Biochemist: The target is a thymidylate kinase-like domain-containing protein from Megasphaera.

Target sequence: MKLVIEGMDGVGKSTIAKKVAKKYHMKYVDGLLKTYFEDKGFSQEEIAAIVKGVESFYDHKDSRIRTWIMGFANIFNLLNYPGDVVIDRHCLTTFFYNGDDQSKPLYKVMQQVAGKPDLIIILTATPETRIHRLKHRDAADRDLQEKEKLTDGYDRFIEAANLLDVPYQLVATDQRNEDQVFQAVCQVIDAYKKTGK

Starting minibinder: MKKRKRTKLDYLASFIAQFILILRTLKYGAKKQGLIDPDDDFDFYGMVLENPGFRKIFEKYPELEKLLAEEMKRHQAFYDKLMEKF

Co-folded model of the target and the binder:
């Protein structure tokens, strides 16, 4: 099973993805390729340098080039892990940052190369909830972008999932603690597995 | 011939090789489908070698460029197979 967990910052995505991986005996895979290098015995300092090299391409002004560079990680994660995985951010995140009229057709080319995940779970929260959680997690962070925090961004995630014809389910996190969110996510996974797919 | 034990550096070279080969495969597929200009010729190998971030990595590990060339050859058949999908 290739499961993806998507969501904007401040929804508890990584924590939920790691709990899911543990419960369902799946491998946790991050969207920034850190898991691959950790598995190969690289130090965190070495990994940071490698990731910085890849991310230096993310500043390209052409949305099609940015789509290919960020999309590389999406493809690599689908091809590199033969077993059951929980991928912490994938194609919906790539589209959120780089999707536009010029780049949209390239997302189907990416899917033709690597296939598609079996299911995407989109963790949702209002901008207010996300801002509150981010301030609790990192009270010293003053560089948070107000526009990103004021938008839910889910229209772009849904647009991407529909464009790529990937099965997805929304799980609201507002007014839910971590365990309640985790149990809601588990219900979605269990329901998916009962369909025989 | 007996394969030598793979090191971290072999895995880094493999990653960079697949970075280049995946991008080439995407470019091939996009060109085949008329989604990009056929004269648009991105040199992903040269792009990696000249990128300031990757350049620092290649300077730290002088043998990495040779290992990259070897890993490109090792992975080529798999990505050629993927290109046949287009």
């Amino acid at each position: 099973m290739k499961l993806v967990i998507e969501g904007m910052d401040g929804v508890g995505k990584s924590t939920i993805a790691k709990k899911v991986a543990k419960k369902y005996h799946m491998k946790y895979v991050d969207g920034l390729l850190k898991t691959y290098f950790e598995d190969k015995g690289f130090s965190q300092e070495e990994i940071a340098a490698i990731v910085k090299g890849v991310e230096s391409f993310y500043d390209h002004k052409d949305s099609r080039i940015r789509t290919w560079i960020m999309g590389f990680a999406n493809i690599f994660n689908l091809l590199n892990y033969p077993g059951d995985v929980v991928i912490d951010r994938h194609c919906l995140t790539t589209f959120f940052y780089n999707g536009d009229d010029q780049s949209k057709p390239l997302y189907k080319v990416m899917q033709q190369v690597a296939g598609k995940p079996d299911l995407i779970i989109i963790l949702t929260a209002t901008p207010e909830t996300r801002i509150h959680r981010l301030k609790h997690r990192d009270a010293a962070d003053r560089d948070l972008q107000e526009k990103e925090k004021l938008t839910d961004g889910y229209d772009r995630f849904i647009e991407a999932a529909n464009l790529l014809d990937v099965p997805y389910q929304l799980v609201a996190t507002d007014q839910r603690n971590e365990d309640q969110v985790f149990q809601a996510v588990c219900q979605v996974i269990d329901a998916y597995k009962k369909t025989g797919k | 011939m007996k394969k030598r034990k793979r090191t971290k550096l072999d895995y880094l070279a493999s990653f960079i090789a697949q970075f280049i080969l995946i991008l080439r495969t995407l470019k091939y597929g996009a060109k085949k489908q008329g989604l990009i200009d056929p004269d648009d010729d991105f040199d992903f190998y040269g792009m990696v070698l000249e990128n300031p971030g990757f350049r620092k990595i290649f300077e730290k590990y002088p043998e990495l460029e040779k290992l990259l060339a070897e890993e490109m050859k090792r992975h080529q058949a798999f990505y050629d197979k993927l290109m046949e999908k287009f």

Structural biologist: All structures and binding outcomes here are computed predictions rather than measurements.

Biochemist: Is the K27A variant predicted to bind more or less avidly than the start?

Structural biologist: About equally. In the binder's first helix, lysine only grazes target W68, while alanine rests against it. Binder I22 loses target F76, and the start remains the current lead.

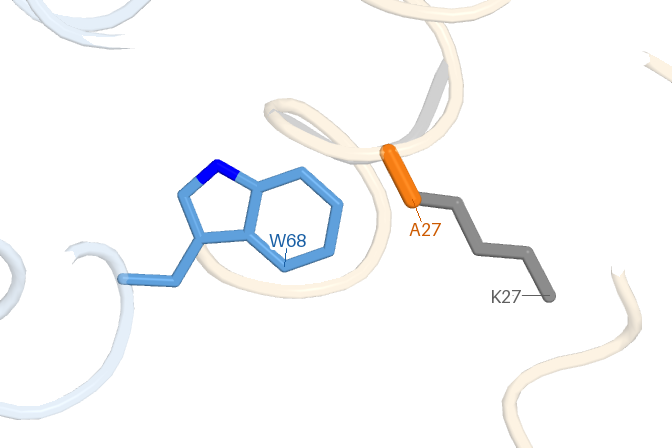
K27A beside target W68, with the old side chain gray, the new one orange and target residues blue. Here and below, any dashes link polar atoms that lie close in one sampled model; the text counts only contacts that most of the models share.

Biochemist: Up, down or flat: how does N51Q affect predicted binding?

Structural biologist: Flat, so it is set aside. Either amide in this binder loop hydrogen-bonds to target S56 and leans on F57, so the extra length seems tolerated.

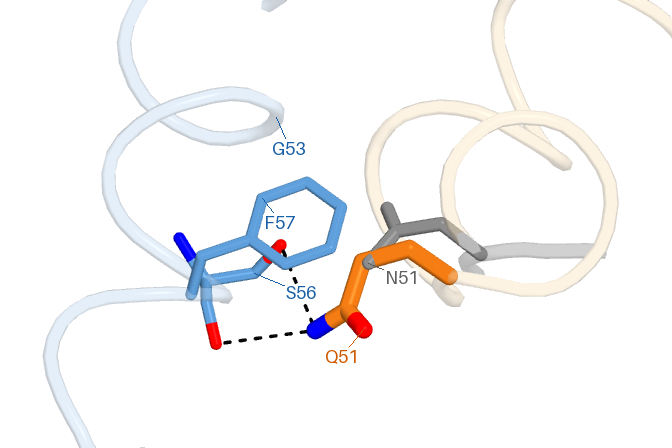
N51Q with target G53, S56 and F57.

Biochemist: Does the variant with K27L, F42M and F44L hold the target more tightly?

Structural biologist: Its modelled grip stays similar, and the current lead stands. Binder L27 meets target W68, and M42, in a loop, retains phenylalanine's contacts with target I65 and W68. In the second helix, L44 loses W68. Gains and losses may cancel.

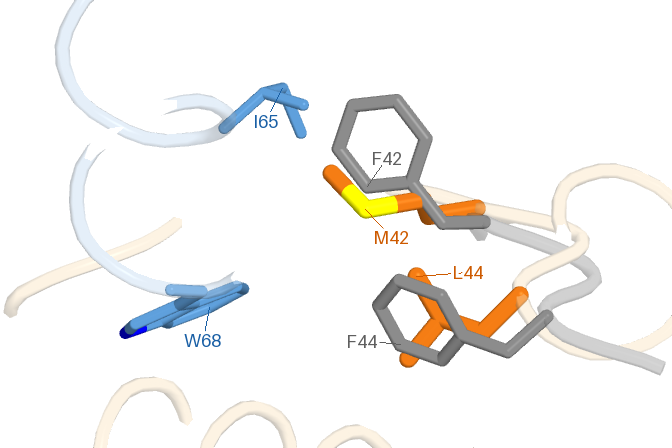
F42M and F44L with target I65 and W68.

Biochemist: Is K8L predicted to bind more strongly?

Structural biologist: No, it appears comparable and is not kept. Early in the first helix, leucine gives up lysine's salt bridge to target E46 but touches G41 as well as F42. That bridge seems dispensable.

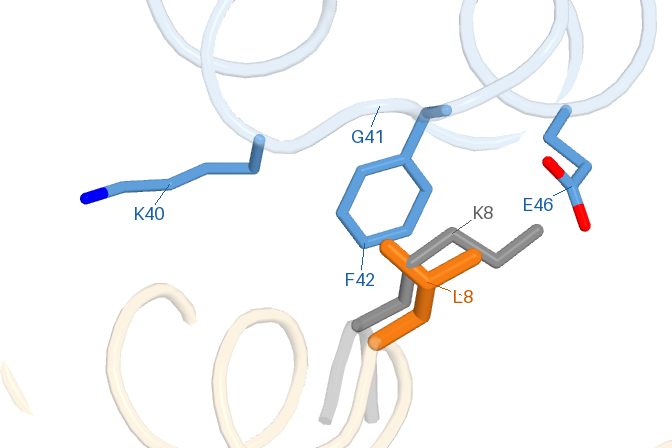
K8L with target K40, G41, F42 and E46.

Biochemist: Characterise the outcome of F19L.

Structural biologist: Predicted binding is unchanged, as is the current lead. Midway along the first helix, phenylalanine touches target I69 and F72. Leucine reaches only F72, which is apparently enough.

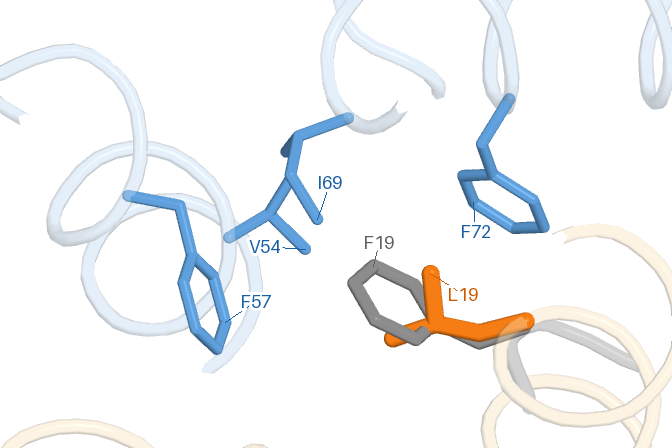
F19L with target V54, F57, I69 and F72.

Biochemist: Is the variant with L26K, F42D and K85L worse than the current lead?

Structural biologist: Yes, it is predicted to be worse, and is dropped. Binder L26, in the first helix, nestles among target W68, I75, V109 and M110; lysine retains only W68. Binder D42 trades target I65 and W68 for a hydrogen bond to H60, while position 85 stays peripheral. Putting charges against greasy surfaces probably hurts, though no single edit can be blamed.

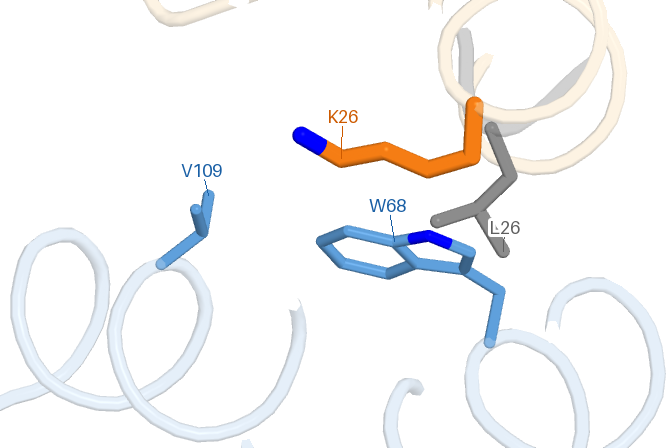
L26K with target W68 and V109, the old binder laid onto the new pose.

Biochemist: With L26V, G53D and I57M, is binding more or less avid?

Structural biologist: More avid, by prediction, and this becomes the current lead. The smaller V26 still touches target W68 and M110, though not I75 or V109. In the third helix, binder D53 adds a salt bridge to target K52, where glycine offered almost nothing, and M57 preserves the contact with target I50. Binder Q18 also gains a hydrogen bond to target N80. The charge pair is a plausible contributor, but the edits share the credit.

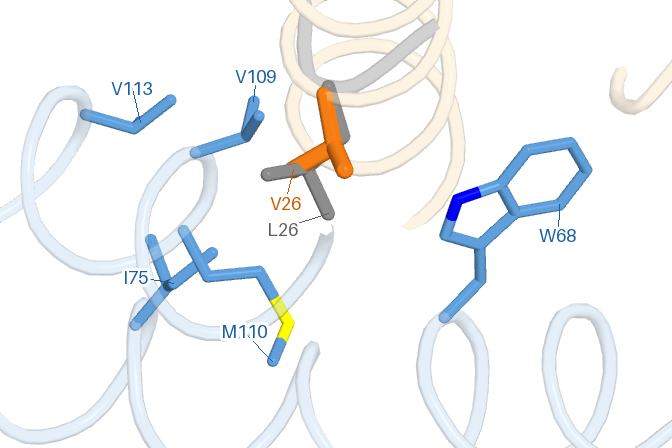
L26V with target W68, I75, V109, M110 and V113.

Biochemist: Up, down or flat for F19Y, L35S and K85F together?

Structural biologist: Down, in the prediction, so they are discarded. Binder F19 touches target F57 and F72 in the current lead; tyrosine keeps only F72. S35, in a loop, still meets target P105, but F85, in the last helix, forfeits lysine's hydrogen bond to the target's Q112 backbone. Binder N51 and F54 also lose target F57. A hydroxyl may suit that nonpolar patch poorly, though its effect is not isolated.

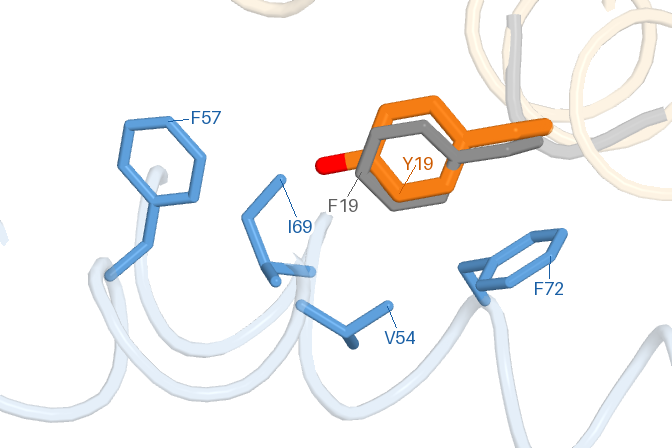
F19Y with target V54, F57, I69 and F72.

Biochemist: Does the variant with L12A, F15E and L82I hold on more tightly?

Structural biologist: No, its predicted grip loosens greatly, and it is rejected. In the first helix, F15 sits among target L33, F37, I50, V54, F72 and F76. Glutamate loses I50, V54 and F72 and brings a charge into that hydrophobic pocket. Binder A12 keeps target F42 but loses I50, while I82, in the last helix, settles against target V113. I suspect F15E most, with the smaller A12 perhaps compounding it.

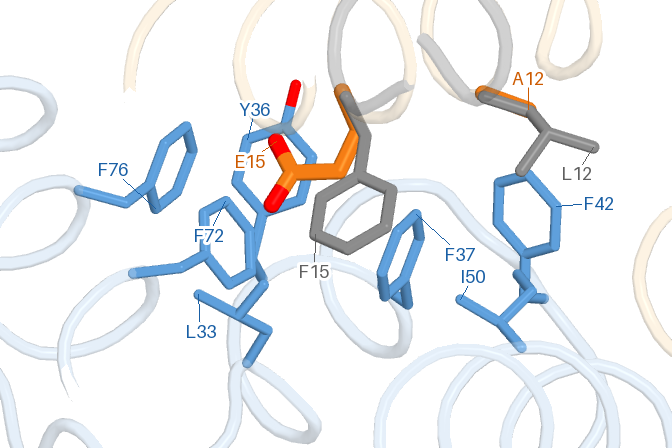
F15E and L12A with target L33, Y36, F37, F42, I50, F72 and F76.

Biochemist: On the current lead, is F19L predicted to bind more strongly?

Structural biologist: No, it again appears comparable and is not adopted. Leucine holds target F72 and lets go of F57, suggesting that this position needs no aromatic ring.

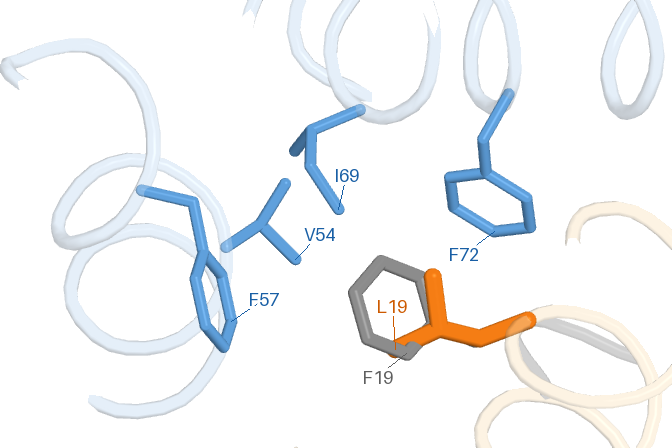
F19L with target V54, F57, I69 and F72.

Biochemist: Characterise the outcome of A30S.

Structural biologist: Unchanged predicted binding, so alanine stays. This first-helix position only brushes target L106 and V109. Serine also skims W68, probably too lightly to matter.

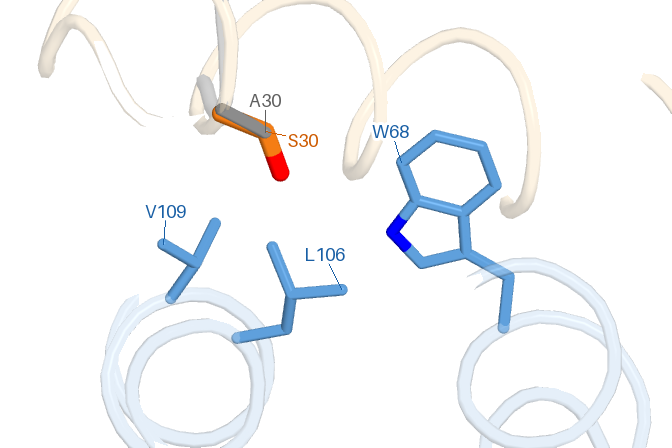
A30S with target W68, L106 and V109.

Biochemist: Is the variant with S14Q, I22V and I36E worse than the current lead?

Structural biologist: Yes, it is computed to be worse, and is not kept. In the first helix, position 14 remains marginal near target Y36, while V22 holds target F72 and I75 but falls short of F76. In the following loop, E36 exchanges isoleucine's contact with target W68 for a salt bridge to R64, and binder F42 loses W68 too. The bridge may not repay the lost nonpolar contact.

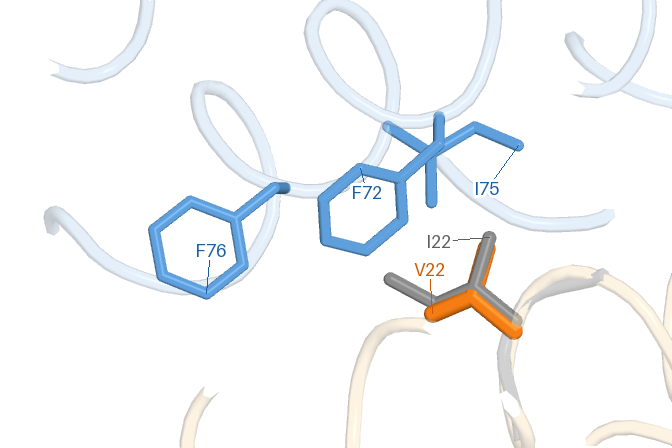
I22V with target F72, I75 and F76.

Biochemist: With Y11H, L23I and L82I, is binding more or less avid?

Structural biologist: Equally avid, as modelled, so the current lead stays. In the first helix, H11 lies against target K40 as tyrosine does, and I23 adds target I69 and F72 to W68. Binder I82 meets target V113, but binder F44 loses W68 and K85 loses its hydrogen bond. These trades appear to even out.

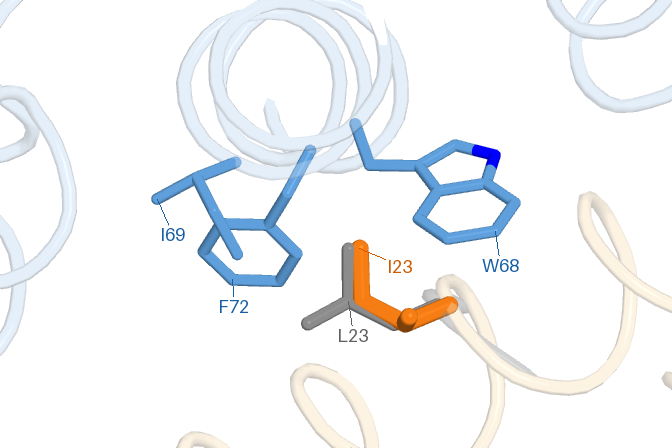
L23I with target W68, I69 and F72.

Biochemist: Up, down or flat for K27A on the current lead?

Structural biologist: Up, by prediction, making this the current lead. Both lysine and alanine touch target W68, but binder F19 gains target V54 and I69, and binder L35 gains target L106. A shorter side chain may let its neighbours settle closer. The same edit is neutral on the starting design, so the benefit seems to depend on the intervening changes; the local contacts don't explain why.

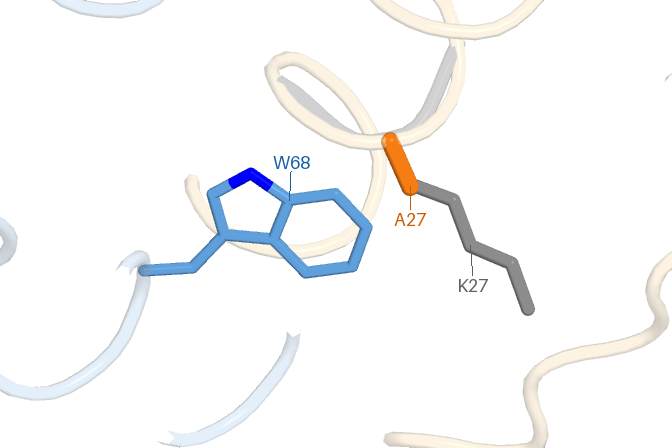
K27A with target W68.

Biochemist: Does the variant with Q18H, V26F and A27K hold on more tightly?

Structural biologist: No, its modelled grip loosens, and it is dropped. Binder H18, in the first helix, keeps target F76 but loses the hydrogen bond to N80. F26 reaches more widely than valine, adding target T67, I75, L106 and V109 while losing V113. Binder K27 still touches target W68, but reverses a favourable edit and could account for the decline itself. The larger ring does not rescue the combination.

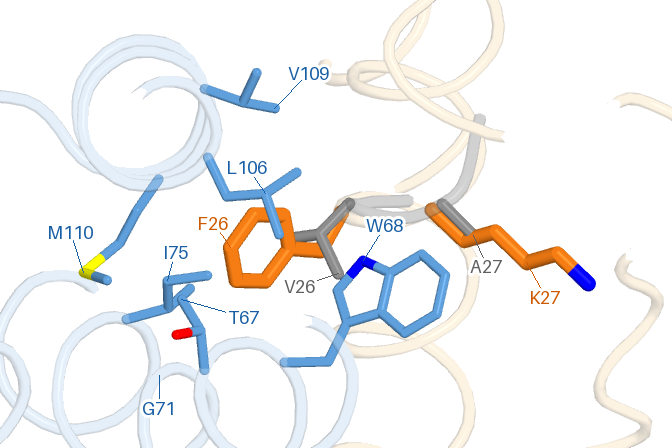
V26F and A27K with target T67, W68, G71, I75, L106, V109 and M110.

Biochemist: Is N51F predicted to bind more strongly?

Structural biologist: No, it appears to bind more weakly and is not kept. The ring lies against target G53 and F57 but cannot hydrogen-bond to S56. Binder F15 also loses target I50, and F19 loses target V54 and F57. Since glutamine keeps the bond and is tolerated earlier, this loop position probably prefers an amide.

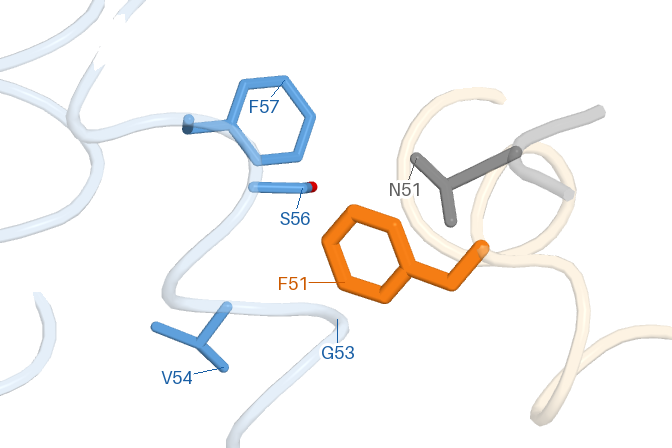
N51F with target G53, V54, S56 and F57.

Biochemist: Which design is best overall?

Structural biologist: The one carrying L26V, K27A, G53D and I57M. It is predicted to bind far better than the start, with a confidently modelled interface.

Final sequence: MKKRKRTKLDYLASFIAQFILILRTVAYGAKKQGLIDPDDDFDFYGMVLENPDFRKMFEKYPELEKLLAEEMKRHQAFYDKLMEKF

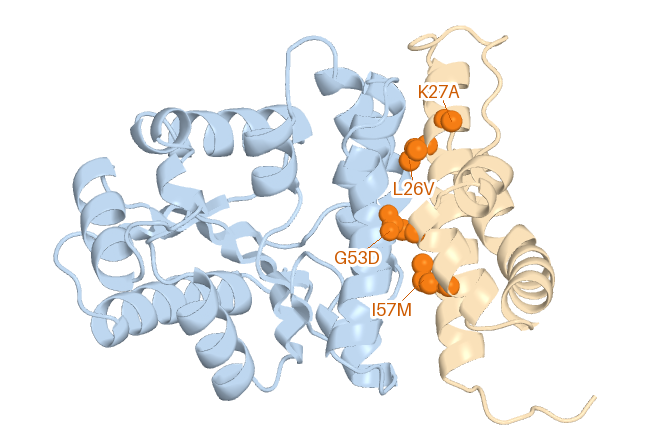
The final complex, with the target pale blue, the binder pale orange and side chains that differ from the start as orange spheres.

Biochemist: What does this target want from a binder?

Structural biologist: The predictions favor a hydrophobic face on the first helix. Binder L12 and F15 cover the target's F37, F42 and I50 region, while F15, I22 and phenylalanine or leucine at 19 surround target F72. Around target W68, they favor nonpolar binder residues at 23, 26, 36 and 42, with compact valine at 26 and alanine at 27 in the best combination.

Polar partners fit the rim: binder Q18 for target N80, an amide at 51 for target S56, and D53 for target K52. Binder positions 8, 11 and 30 tolerate the substitutions tried.

The predictions disfavor charges at binder positions 15, 26, 36 and 42, shrinking L12 or I22, and tyrosine at 19, although all those warnings come from combined edits. Phenylalanine at 51 lowers predicted binding on its own.